# Redesigning a minibinder against a Caldisphaera lagunensis redox protein

The target was a putative redox protein and regulator of disulfide bond formation from Caldisphaera lagunensis.

Target sequence: MLNTYKLVYLLNEKVENLSELPPLPPAKILSKSSEGMIVFISNPEFSIKVGERNDKDRGFPTPLEVFVSSLAACETITFKAIAKNMLNVIPEVSTEIDGNFEWGKGLRSVNILMKVKGLKEEDANIIFEMTKNTCPVYVTVKNSGAEIKEKLIVE

Starting minibinder: MSRSYDEYLRALGELREFAISVLKRRGFDKSISAEDFLRYLREEVRRARERARRDPGTESSFLAAFDDDYLDKALRLLARNHEALIEEIERR

In silico complex, binder last:
Amino acid sequence: MLNTYKLVYLLNEKVENLSELPPLPPAKILSKSSEGMIVFISNPEFSIKVGERNDKDRGFPTPLEVFVSSLAACETITFKAIAKNMLNVIPEVSTEIDGNFEWGKGLRSVNILMKVKGLKEEDANIIFEMTKNTCPVYVTVKNSGAEIKEKLIVE
Amino acid sequence: MSRSYDEYLRALGELREFAISVLKRRGFDKSISAEDFLRYLREEVRRARERARRDPGTESSFLAAFDDDYLDKALRLLARNHEALIEEIERR
Repeated sequence: MLNTYKLVYLLNEKVENLSELPPLPPAKILSKSSEGMIVFISNPEFSIKVGERNDKDRGFPTPLEVFVSSLAACETITFKAIAKNMLNVIPEVSTEIDGNFEWGKGLRSVNILMKVKGLKEEDANIIFEMTKNTCPVYVTVKNSGAEIKEKLIVE
Repeated sequence: MSRSYDEYLRALGELREFAISVLKRRGFDKSISAEDFLRYLREEVRRARERARRDPGTESSFLAAFDDDYLDKALRLLARNHEALIEEIERR
């Protein structure tokens, strides 16, 4: 019981030693709710409030919105990071995502619209394709079997 | 062959530096076409990938992390931007 996490961690060390780089820490958060339906999501680095659908009017996202937001942020950051590392340019990027969920089935589809300024269209198209293979949240969503429709607009 | 996200992004930067090193060794200026540079770059990467597979301690060992299709996309991106790479060389 105590050793299951340690054993998995130790077995993964050999995969992560292909270079002298440290492994990425796992994403760890605490979810806590005492009264009502407001949830405080935190770790030592940040804190946010999450609620149910009615709490959107108070400026709190729902769990489904947080899920979709992680995809949008990952796509945005990854695209910018690839451009930075390959071209030494940090383009302006926005990513709009509509996620469609069904009761009892989970995520059924996503529509992704990325808009990019500061790159030639052909370069942006290549980076967009690289982003889909680099962004771990995108890969997770793709592996879920959800239908993905995506569009890149170069402005 | 799985890598962490930060390791993967750093490997892309190393690939950029590799492309710069090819330009410097060959002495190419901006008169080389993107297509000609891509041809040279593909061959140099192919040779370096083979060396990295045999000897993981080489400077080019990062190339072993990329699948062929992803690597080719990255090379096309660098070749399309060869003039900017040459300008970077001139600034150094």

Every structure and every shift in binding described here came from computer prediction, with nothing measured at the bench.

## L12M/R16L/L78I

We began with three binder residues that all touched the target's M86. In helix 1, L12 also met target I82 and M130, and R16 hydrogen-bonded to the M86 backbone; L78 sat in helix 4. With all three replaced, predicted affinity decreased sharply. No reliable pose emerged, so we could only infer that this patch tolerated the combination poorly.

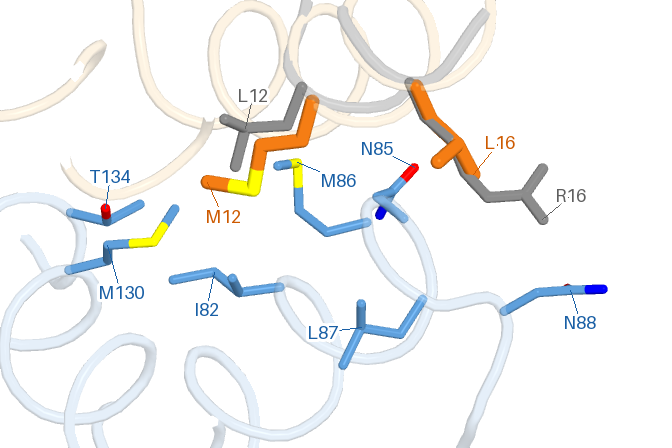
L12M and R16L overlaid on the earlier pose near target I82, M86 and M130, with old side chains gray, new ones orange and target residues blue. Here and below, any dashes link polar atoms that lie close in one sampled model; the text goes by what most predictions agree on, which may be fewer bonds.

## S4A/D6W/R16F

These changes lay in binder helix 1, where S4 grazed target L24, D6 rested against it, and R16 bonded to the M86 backbone. Predicted affinity decreased. Neither A4 nor W6 held a contact, and F16 leaned on M86 without the hydrogen bond. Weaker anchoring of the helix was a plausible cause.

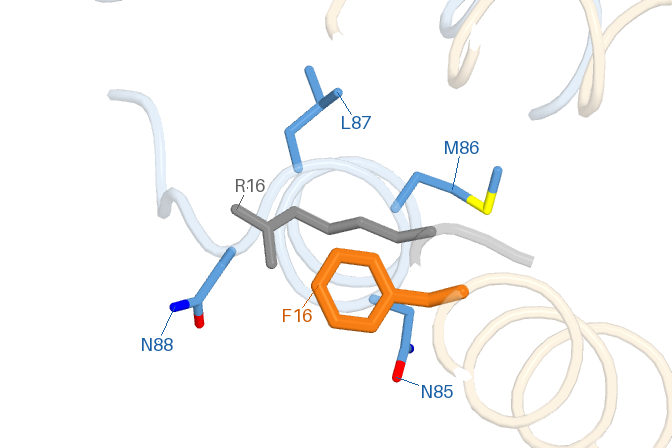
R16F beside target N85, M86, L87 and N88.

## D69E

Binder D69, in helix 4, had no lasting contact with the target. Lengthening it to glutamate left predicted affinity essentially unchanged. E69 stayed clear too, which probably explained the indifference.

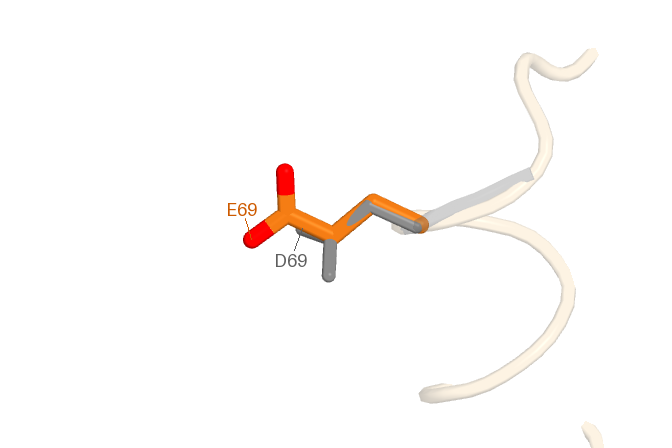
D69E with the old binder laid onto the new pose, and no target residue near enough to draw.

## L9Q/A64L/K73L

Binder L9, in helix 1, lay against target A81, and K73, in helix 4, against E129 and M130. A64, in helix 3, made no stable contact. This variant increased predicted affinity and became the parent sequence.

Q9 kept A81 and added hydrogen bonds to target N85, while L73 extended its packing to I126. L64 remained off the target, and binder Y5 lost touch with P136 as the pose moved. An amide partner for N85 and a greasier side chain beside I126 both made chemical sense, but their effects could not be separated.

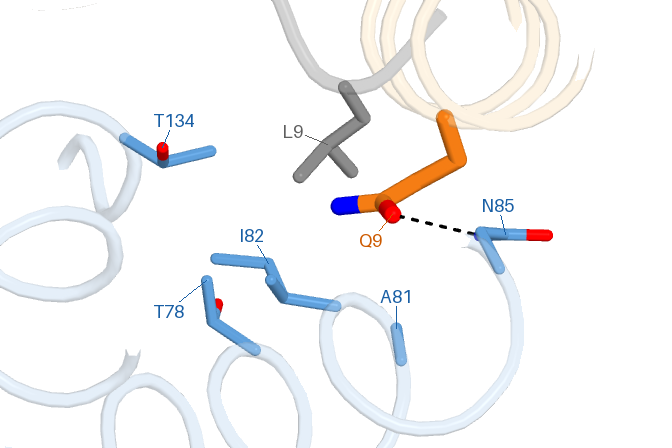
L9Q among target T78, A81, I82, N85 and T134.

## Y70N

In binder helix 4, Y70 pressed on target M130 and N133 and hydrogen-bonded to T134. Asparagine here brought an increase in predicted affinity, and we carried it forward.

N70 retained the M130 contact and the T134 bond. In the adjusted pose, binder Y8 also bonded to T134, A74 reached M130, and L12 traded M130 for N85, though Q9 lost its backbone bond to N85. The smaller polar residue may have let the helices settle more comfortably.

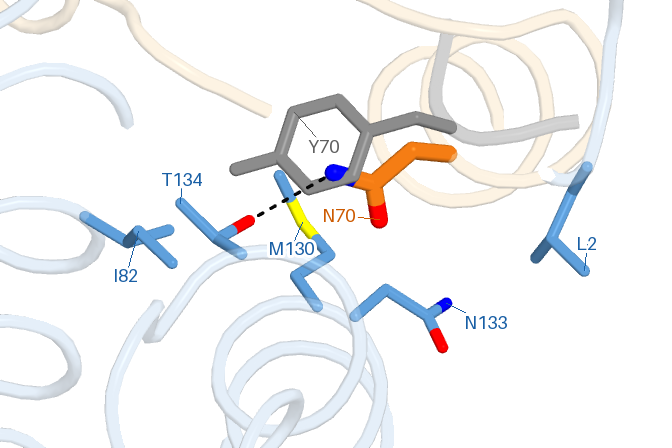
Y70N near target I82, M130, N133 and T134.

## G13W

Binder G13, in helix 1, only brushed target N85. With tryptophan there, predicted affinity held about level. W13 spread over N85 and N88, and binder Y8 found target L21, but the Y8–T134 and R16–M86 hydrogen bonds disappeared, as did L12's contact with N85. Gains and losses seemingly cancelled, and we kept glycine.

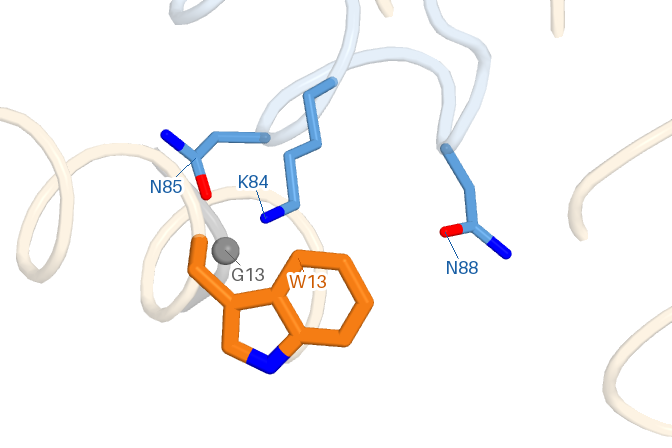
G13W facing target K84, N85 and N88.

## D68N

Next came binder D68, a helix 4 residue that did not engage the target. Removing its charge made no real difference to predicted affinity. N68 was equally detached. Binder E7 and A11 picked up target T4 and Y5, and L12 left N85, to no apparent net benefit.

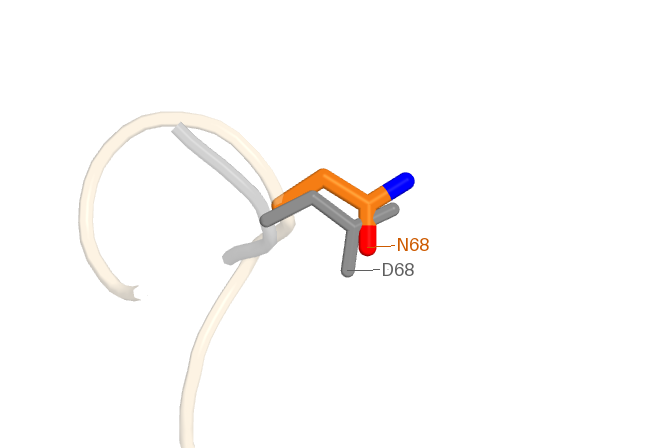
D68N, with no target residue within drawing range.

## L77F

Binder L77, in helix 4, nestled among target M86, L87, D123, I126 and I127. Phenylalanine produced a large decrease in predicted affinity, and the complex could no longer be modelled with confidence. Because this was a lone change, the lesson was direct: hydrophobicity alone was insufficient. The rigid ring was probably too bulky for a pocket that fitted leucine.

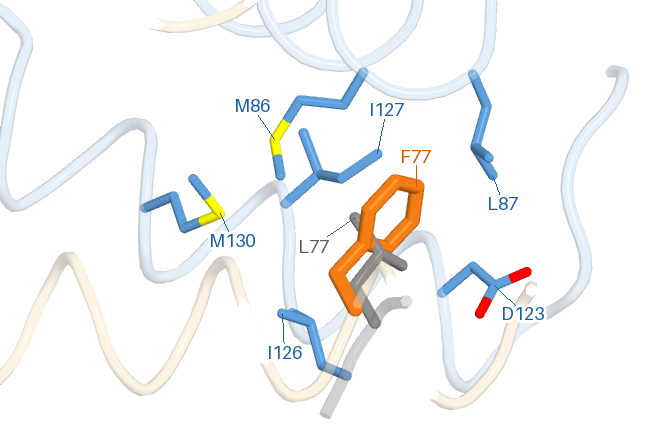
L77F with target M86, L87, D123, I126, I127 and M130.

## Y5F/A74G

By now, binder Y5 in helix 1 only skimmed target L24 and T78, while A74 in helix 4 sat against M130. Trimming a hydroxyl from one and a methyl from the other increased predicted affinity, giving us a new parent sequence.

F5 settled onto target I77, T78 and A81, whereas G74 only lightly touched M86 and M130. The plain ring likely suited that mostly nonpolar patch, although the room made by glycine could also have helped.

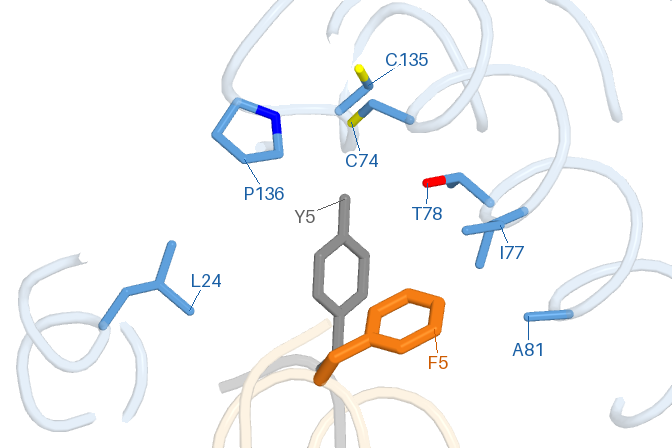
Y5F near target L24, I77, T78, A81 and P136.

## R3K/E7G/R16F

In binder helix 1, R3 and E7 had no persistent partners on the target, while R16 lay along M86 and bonded to its backbone. The result was a decrease in predicted affinity. K3 stayed free, G7 grazed target L21 and P22, and F16 again packed without bonding. This second setback with F16 cast suspicion on it, but glycine might also have loosened the helix.

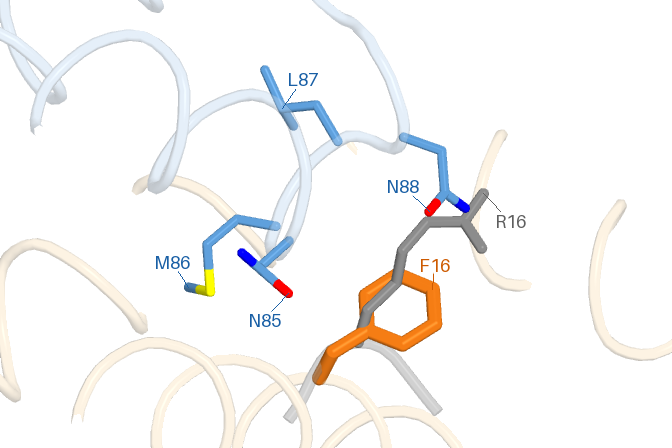
R16F next to target N85 through N88.

## F5M/R80Y

Binder F5 covered target I77, T78 and A81, and R80, in helix 4, formed salt bridges with E122 and D123. Predicted affinity decreased steeply for this variant. M5 made only glancing contact with L24 and T78. Y80 packed against E122 and I126 but could not pair charges, and a new contact between binder L64 and target E20 did not compensate. Losing the ring, the salt bridges or both could have been responsible.

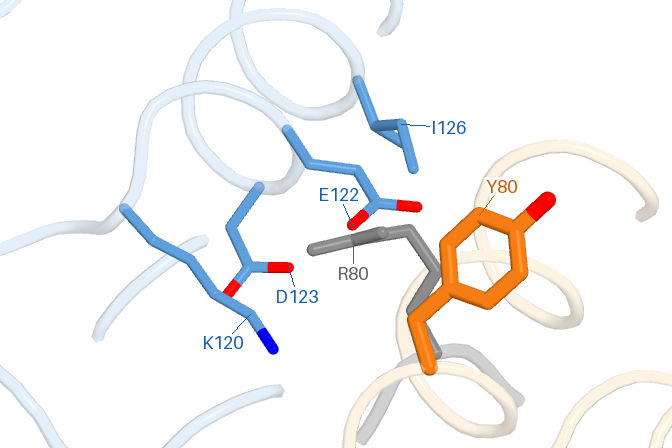
R80Y alongside target K120, E122, D123 and I126.

## L15F/E59Q

Binder L15, in helix 1, scarcely reached target M86, and E59, in a loop, had no regular contact. Together these changes increased predicted affinity, and both entered the parent sequence.

F15 now rested on M86, Q59 brushed target V15, and binder N70 gained packing with N133. Aromatic rings often pair well with methionine, so better coverage of M86 was an attractive explanation, though F15 was never tried alone.

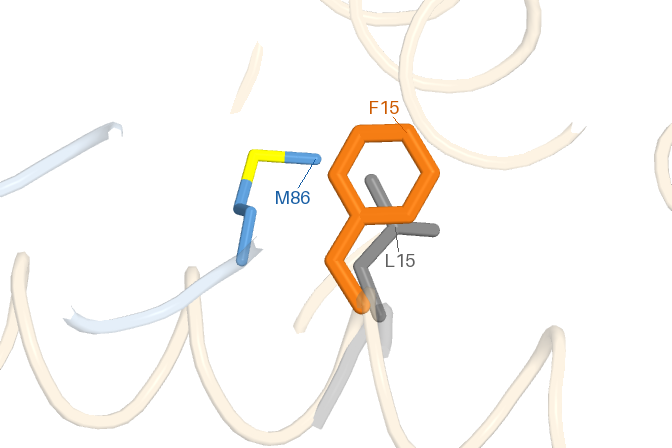
L15F beside target M86, with the old binder laid onto the new pose.

## E7A/R16K

We returned to helix 1, with binder E7 still unengaged and R16 bonded to the target's M86 backbone. Predicted affinity stayed roughly the same, so the parent sequence stood.

K16 kept the packing but not the bond. A7 met target P22, binder S4 bonded to the P23 backbone and touched L24, and Y8 reached L21. Either these additions offset the loss, or a long, positively charged side chain mattered more than the bond itself.

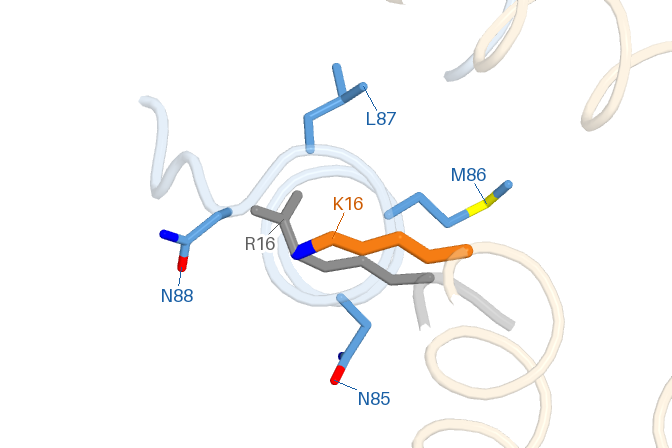
R16K near target N85, M86, L87 and N88.

## Q59Y/N70L/N81D

The binder's loop residue Q59 just touched target V15. In helix 4, N70 hydrogen-bonded to N133, T134 and the M130 backbone, while N81 bonded to D123 and lay against L87. A large decrease in predicted affinity followed.

Y59 met target L18, but L70 kept only its packing on M130, and D81 only that on L87. Leucine's side chain cannot hydrogen-bond, and aspartate placed a negative charge near D123. Either could have done the damage.

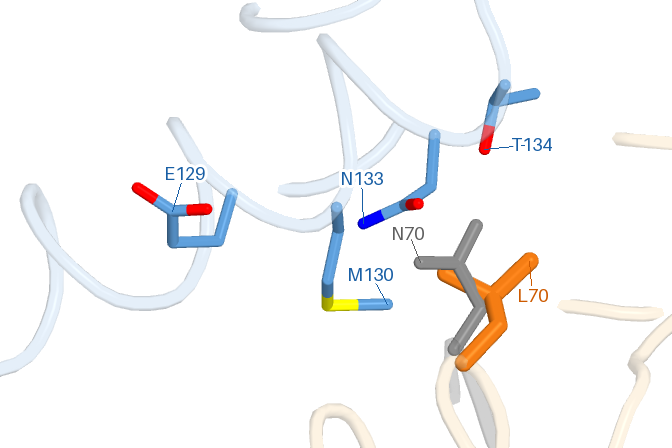
N70L with target E129, M130, N133 and T134.

## F5K/F66L

Binder F5 sat on target I77 and A81, and F66, in a loop, lightly touched L18 and L21. Here predicted affinity decreased. K5 held no contact, L66 merely grazed L21, and binder S4 moved onto L24. A charged side chain probably suited the nonpolar patch poorly, although F66L may have contributed.

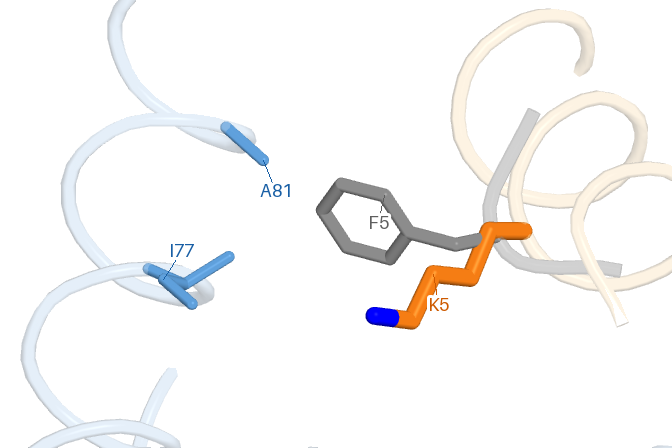
F5K beside target I77 and A81.

## What this target wants from a binder

The best design combined Y5F/L9Q/L15F/E59Q/A64L/Y70N/K73L/A74G. Its modelled interface was confident, and its predicted affinity was far above that of the starting design.

Final sequence: MSRSFDEYQRALGEFREFAISVLKRRGFDKSISAEDFLRYLREEVRRARERARRDPGTQSSFLLAFDDDNLDLGLRLLARNHEALIEEIERR

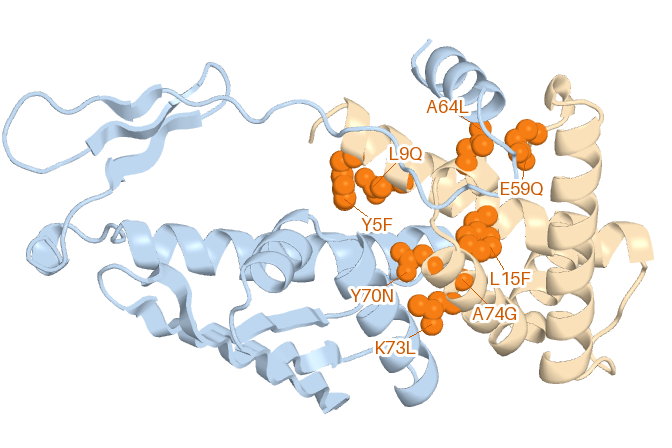
The whole final complex, with the target pale blue, the binder pale orange and side chains that differ from the start as orange spheres.

The predictions favored a hydrophobic center around target M86, supplied by binder L12, F15, L77 and L78, with L73 covering I126 and M130. They also favored phenylalanine at binder position 5, over target I77 and A81.

Around that center, the models preferred matched polar partners: binder Q9 for target N85, a small amide at position 70 for N133 and T134, and R80 and N81 for the acidic edge at E122 and D123. Arginine, or possibly lysine, suited position 16. Binder positions 68 and 69 tolerated conservative changes, and tryptophan at 13 brought no gain.

The clearest thing to avoid was phenylalanine at binder position 77. The predictions also disfavored variants with hydrophobic residues at 16, methionine or lysine at 5, tyrosine at 80, leucine at 70 or aspartate at 81, though each of those came with other changes.